A nanobody against a DUF3168 domain-containing protein

How do you grip a surface that offers a helix face of mostly small or nonpolar side chains, a neighbouring loop, and few charges to pair with? That is the problem this site poses on our target, a DUF3168 domain-containing protein from Pseudomonadota. Every structure and outcome here is a prediction model's view of the interface, and none is a laboratory measurement.

The target: MTNASFALQSAVFAALCADETMQSLVGVPPRLYDAVPPNPVFPYAVLGDGSETNAGTATEESSEHILTLTAWSQNGGHAESKSIADAIRFRLNNATLSLDGHALVDLRFVDCDYARQTDGETYSAKLRFRAVTEPI

The starting nanobody: QVQLQESGGGLVQAGGSLRLSCAASGSILGLVYVGWYRQAPGKQRELVAHSIDPDNPKYADSVKGRFTISRDNAKNTVYLQMNSLKPEDTAVYYCNALVALRDYSFKFYWGQGTQVTVSS

Co-folded model of the target and the binder:
Amino acid sequence: MTNASFALQSAVFAALCADETMQSLVGVPPRLYDAVPPNPVFPYAVLGDGSETNAGTATEESSEHILTLTAWSQNGGHAESKSIADAIRFRLNNATLSLDGHALVDLRFVDCDYARQTDGETYSAKLRFRAVTEPI
Amino acid sequence: QVQLQESGGGLVQAGGSLRLSCAASGSILGLVYVGWYRQAPGKQRELVAHSIDPDNPKYADSVKGRFTISRDNAKNTVYLQMNSLKPEDTAVYYCNALVALRDYSFKFYWGQGTQVTVSS
Repeated sequence: MTNASFALQSAVFAALCADETMQSLVGVPPRLYDAVPPNPVFPYAVLGDGSETNAGTATEESSEHILTLTAWSQNGGHAESKSIADAIRFRLNNATLSLDGHALVDLRFVDCDYARQTDGETYSAKLRFRAVTEPI
Repeated sequence: QVQLQESGGGLVQAGGSLRLSCAASGSILGLVYVGWYRQAPGKQRELVAHSIDPDNPKYADSVKGRFTISRDNAKNTVYLQMNSLKPEDTAVYYCNALVALRDYSFKFYWGQGTQVTVSS
């Protein structure tokens, strides 16, 4: 049986890779990374840190997940990173995803932080999502 | 060292069929996303077909009804069945996959391409 966190990450990446709006924003195929390559082409998005917490009871197994995605942009302001964040949010919030060995009970957008980096040219949008999974 | 290798290309008459294969080698857990892309001379690479699971393939409008993507997860191999081929399908075909590695990381790989030429 696949780990719930891994199954969730796999399904999220697959959904974003196949999304037409993501392809229009971060390339074909989309520049979506777990590990960012050296000298990446902007814009791109990356899976950030996350967590998994036991949300089960004595009689029912369940997990709560926090996952993050960060969009990176160098296009003269916040507009591009916000557009990518909006595309990610739109695809994932309330999404139905097929997880290997698990049911996705809920997937919800939590928040997004927008920032201009100290170089003055790089912009980021860091999204957080909360998910609940149960074993099948 | 993960590698994708395409095969099955060649010269075929219009109306004919070809089956492309893309075999993933190396120490992997599996293929998470698979896609076929093509590039004709002087044009940008374009999506032909992709799949996040075997029950939900998607196709470019230009190939719908003629091409079928499939995969054999036991062999880590992706296929593209191409029927009713037209001269406009002439291109180098590339497979692309998001691969789950044994250290539980994810990485995209491209194959080196296989030429398909459709004569009128």

Numbering runs sequentially along each chain, with no antibody scheme. The target's helix presents Phe6, Ser10, Phe13, Ala14, Cys17 and Ala18, and the loop runs from Val28 to Asp34. Substitutions always belong to the binder, and each variant is compared with the reference, the best design so far.

Given V32M+I52M+F106R, the model would expect diminished binding. In the starting binder, Val32 and Ile52 meet target Ala14, while Phe106 in CDR3 lies against target Phe6, Gln9, Ser10, Phe13 and Asp34. The variant cannot be placed with confidence. A charge between the target's aromatic rings may be costly, though the methionines could also contribute.

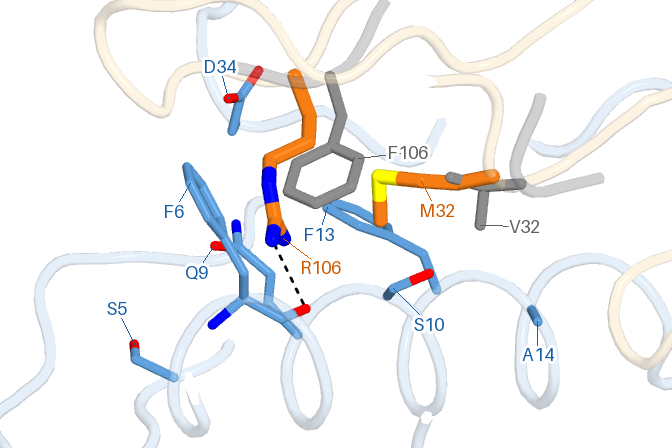
F106R and V32M near target Phe6, Ser10, Phe13 and Ala14, with old side chains gray, new ones orange and target residues blue. These views use one predicted model apiece and draw its polar contacts as dashes; the text goes by what most predictions agree on, which may be fewer bonds.

F106T+F108S presumably makes the binder inferior to the reference. Both CDR3 rings, including the one resting on target Cys17, give way to small hydroxyl side chains, and no reliable pose emerges. Too little nonpolar surface probably remains.

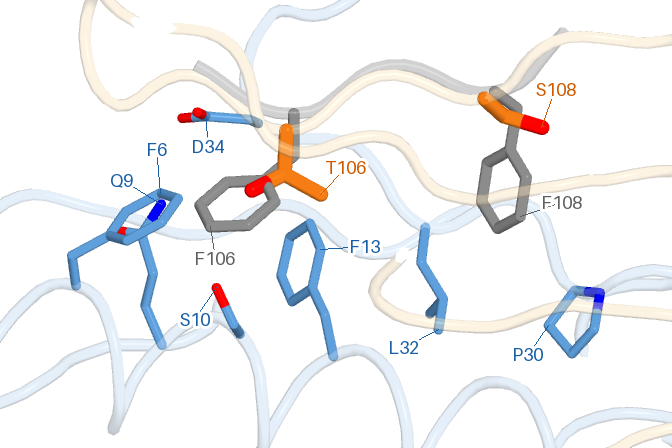
F106T and F108S near target Phe6, Phe13, Pro30 and Leu32.

L29M+Y104A+F106W is expected to weaken the complex. All three original residues touch target Phe6, and their replacements leave the binding geometry uncertain. Tryptophan may be too bulky here, or alanine too small.

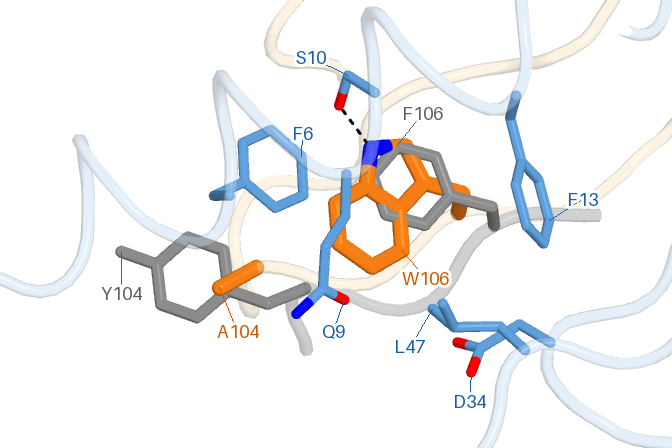
F106W and Y104A near target Phe6, Phe13 and Asp34.

With Y104H+F106G+F108L, predicted binding is diminished. The model finds no convincing arrangement. Glycine removes the side chain that spanned target Phe6 and Phe13 and may loosen CDR3, although its neighbours change too.

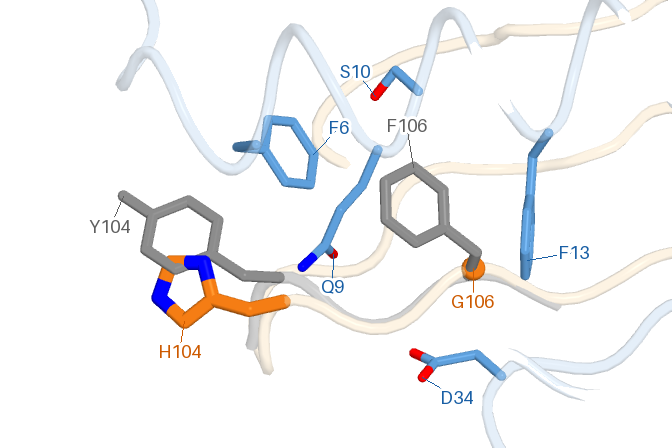
F106G and Y104H, laid onto the earlier design's pose, near target Phe6 and Phe13.

Y33V+A100Y presumably gives a poorer binder than the reference. The binder's Tyr33 in CDR1 covers target Cys17 and Ala18, and Ala100 in CDR3 sits against target Phe6. With no dependable pose, we can only guess at a gap in one place or crowding in the other.

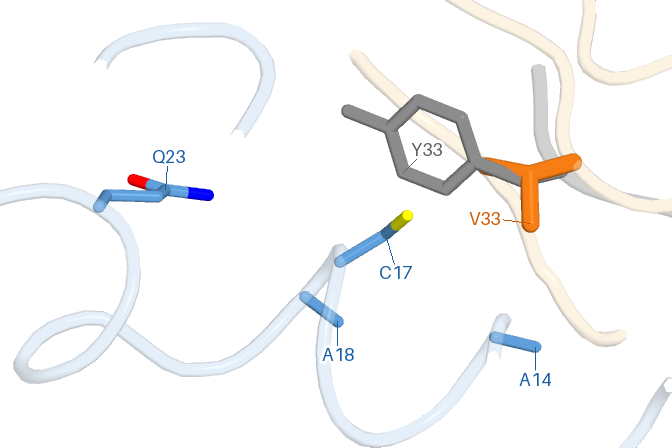
Y33V near target Ala14, Cys17 and Ala18.

L29Q+Y33Q+L98Y is predicted to weaken the complex. Polar amides replace side chains touching target Phe6 and Cys17, and a larger ring replaces CDR3's Leu98 against target Phe13. The placement becomes doubtful, perhaps because amides gain little from burial on nonpolar surfaces.

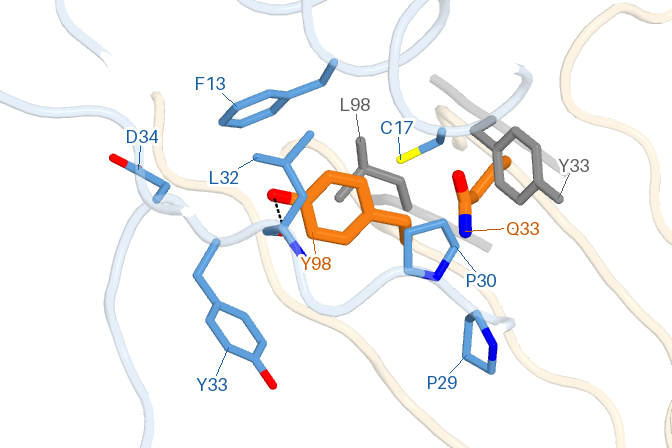
Y33Q and L98Y near target Phe13, Cys17 and Pro29.

Given H50R+I52Q, we would expect reduced binding. The original CDR2 residues face target Ala18 and Ala14, whose methyl groups offer nothing to a charge or an amide. That mismatch may explain why the model cannot settle on a pose. The starting design is still our reference.

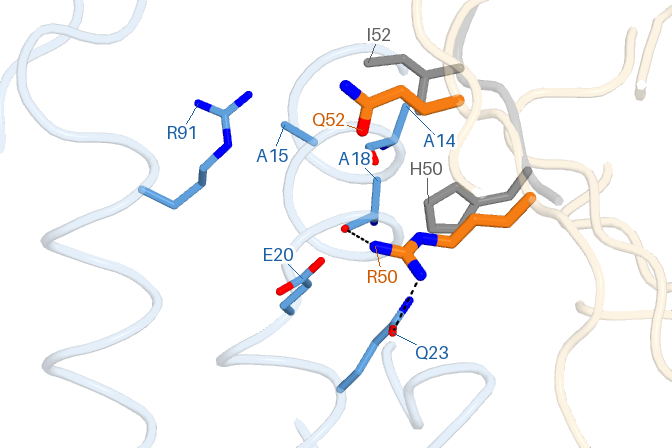
I52Q and H50R near target Ala14, Ala18 and Glu20.

H50L+F108W presumably makes the binder far superior to the reference. Where Phe108 touched only target Cys17, Trp108 also reaches target Pro29, Pro30 and Tyr33, and hydrogen-bonds to the backbone of target Leu32. An indole suits this junction of helix and loop, offering a broad face and an NH donor. Leu50 gives up target Ala18 and merely grazes Gln23. The binder's Tyr33 gains the target prolines, and its Val32 trades target Ser10 for Phe13. Tryptophan looks like the main contributor, though it is not tested alone. This becomes the reference.

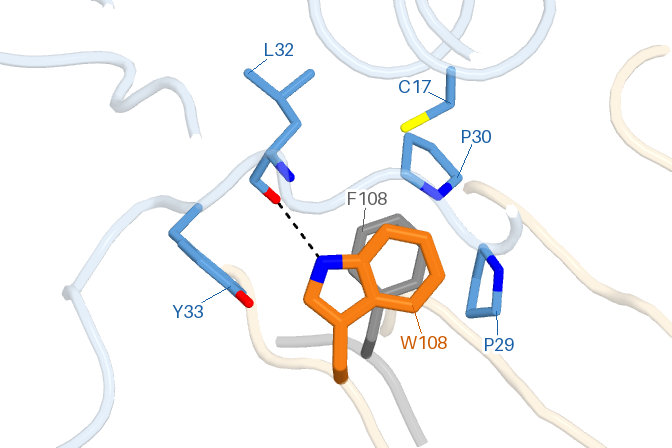
F108W near target Cys17, Pro29, Pro30, Leu32 and Tyr33.

Y33R+I52V+Y104G is expected to weaken the complex greatly. The binder loses its rings against the target's prolines and against target Asn3 and Phe6, and no trustworthy pose remains. Those losses seem likelier causes than the modest trimming at position 52.

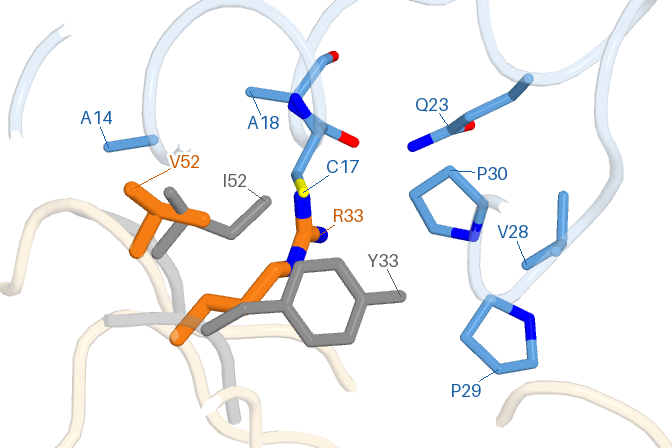
Y33R and I52V, laid onto the earlier design's pose, near target Ala14, Cys17, Pro29 and Pro30.

Given L29A+L98M+F106Y, the model would expect essentially unaltered binding. Ala29 still touches target Phe6, and Met98 still meets target Phe13. Tyr106 keeps the phenylalanine's contacts and adds hydrogen bonds to target Ser10 and the backbone of Phe6 and Ser10. These may only repay the cost of taking a hydroxyl out of water. We keep the reference.

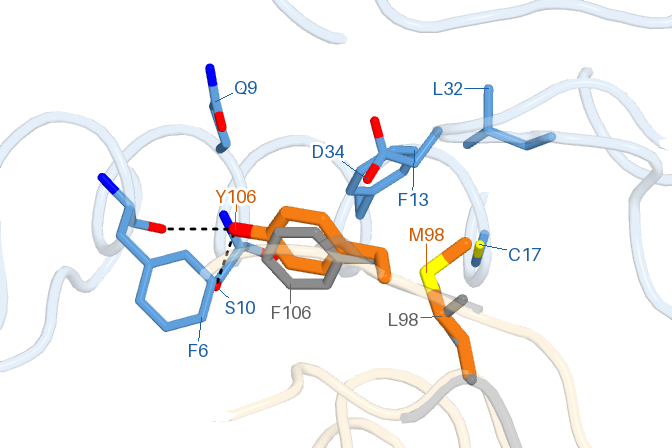
F106Y and L98M near target Phe6, Ser10 and Phe13.

I52R+L98P presumably leaves the binder far inferior. Arg52 keeps target Ala18 but loses Ala14, while Pro98 still touches target Phe13. The binder's Lys58 picks up target Glu20, but CDR1 loses its hold on target Phe13, Pro29 and Pro30. Arginine may fit poorly over the alanines, and proline may distort CDR3.

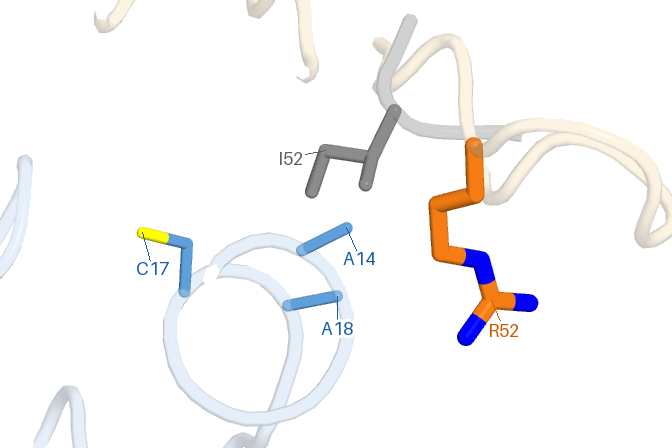
I52R near target Ala14, Cys17 and Ala18.

V32T+L50Y is expected to leave the complex about as strong as before. Thr32 keeps target Ala14 but loses Phe13, while Tyr50 makes a hydrogen bond to target Gln23. The binder's Ile52 gains target Cys17 as its Tyr33 loses it, and its Phe106 stops packing against target Asp34. Gains and losses plausibly cancel, and neither substitution is kept.

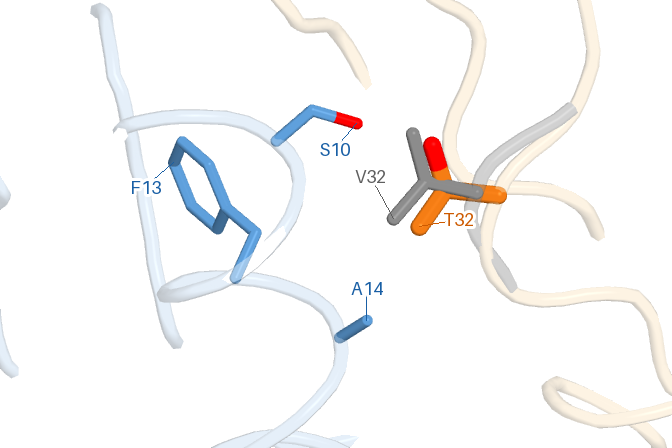
V32T near target Ser10, Phe13 and Ala14.

With V32I+I52V+L101R, the model would expect improved binding. Ile32 still meets target Phe13 and Ala14, and Val52 still covers target Ala14 and Ala18. In CDR3, Arg101 brushes target Phe6, where leucine made no steady contact. The branched side chains may fit the helix more snugly, but the contacts do not really explain the gain. All three go into the new reference.

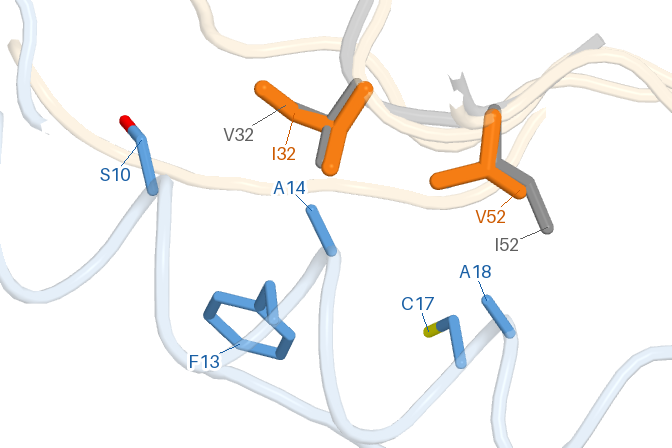
V32I and I52V near target Phe13, Ala14 and Ala18.

L29Q+I32L+F106K presumably makes a much poorer binder. An amide and a charge replace nonpolar groups beside target Phe6, and the side chain facing target Phe13 and Ala14 changes its branching. The model cannot position this variant reliably. As with arginine earlier, a charge at 106 is a natural suspect.

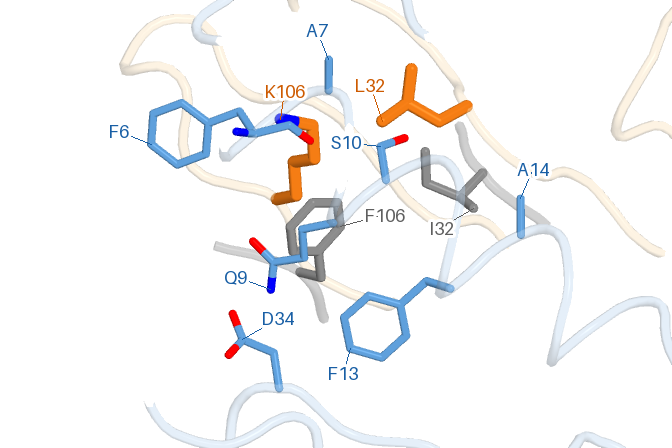
F106K and I32L near target Phe6, Phe13 and Ala14.

L50H+D55E+Y104R is predicted to strengthen the complex. Arg104 lies against target Asn3 and Phe6 as tyrosine did, and arginine can pair favorably with an aromatic face. His50 only skims target Gln23 and Val28, position 55 still has no steady contact, and target Cys17 passes from the binder's Tyr33 to its Val52. The source of the gain is unclear, but the return to histidine supports the idea that Trp108 drove the earlier one. This variant is now the reference.

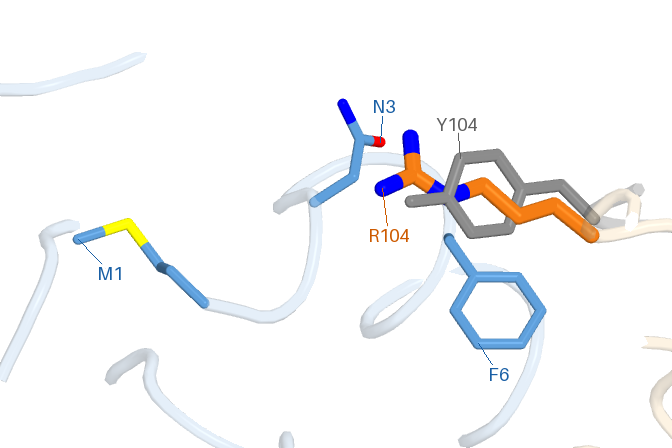
Y104R near target Met1, Asn3 and Phe6.

Given I32W+F106Y, we would expect sharply diminished binding. No credible pose is found. Tyr106 was tolerated in another background, so suspicion falls on Trp32, which may be too large for the space isoleucine fills against target Phe13 and Ala14.

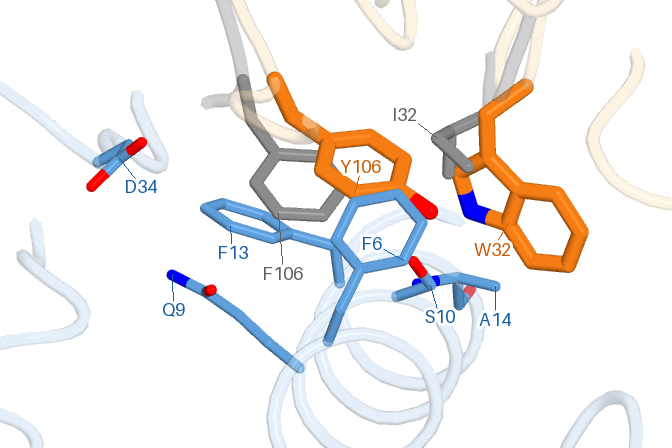
F106Y and I32W, laid onto the earlier design's pose, near target Phe6, Phe13 and Ala14.

V52I+F106V presumably makes the binder far inferior to the reference. Val106 keeps the backbone hydrogen bond to target Asp34, but packs against target Phe13 alone. Ile52 loses target Cys17, and the binder's Tyr33 loses target Pro30, while its Ile32 gains target Ser10. Since Ile52 served in earlier references, the missing ring is the likelier cause.

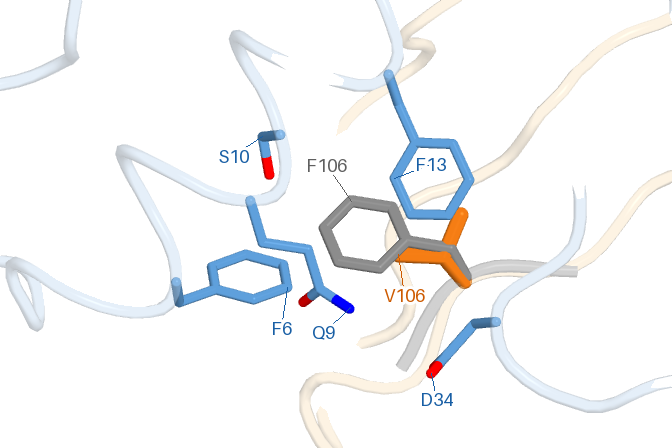
F106V near target Phe6, Gln9, Ser10, Phe13 and Asp34.

The best design overall carries V32I+I52V+D55E+L101R+Y104R+F108W. It is predicted to bind far better than the start, with a confidently modelled interface.

Its sequence: QVQLQESGGGLVQAGGSLRLSCAASGSILGLIYVGWYRQAPGKQRELVAHSVDPENPKYADSVKGRFTISRDNAKNTVYLQMNSLKPEDTAVYYCNALVARRDRSFKWYWGQGTQVTVSS

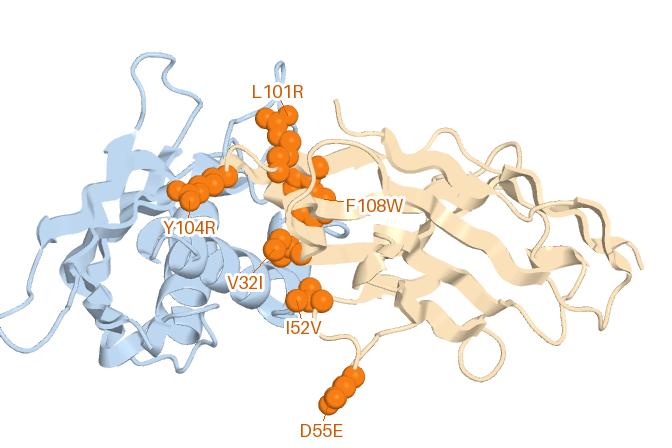
The final complex, with the target pale blue, the binder pale orange and side chains that differ from the start as orange spheres.

So what does this target want? The predictions favor two aromatic anchors in CDR3: phenylalanine, or possibly tyrosine, at 106 across target Phe6 and Phe13, and tryptophan at 108, bridging target Cys17 and the loop while hydrogen-bonding to its backbone. They favor modest branched side chains at 32 and 52 over the helix, leucine or methionine at 98 against target Phe13, and the binder's Tyr33 against the prolines, supported by its unchanged framework residues Tyr37 and Trp110. Position 50 is more permissive, and arginine is accommodated at 101 and 104.

What they argue against is a small or charged residue at 106, great bulk at 32, long polar side chains at 52, and losing the ring at 33. Since every substitution came with others, these preferences remain inferences from the pattern.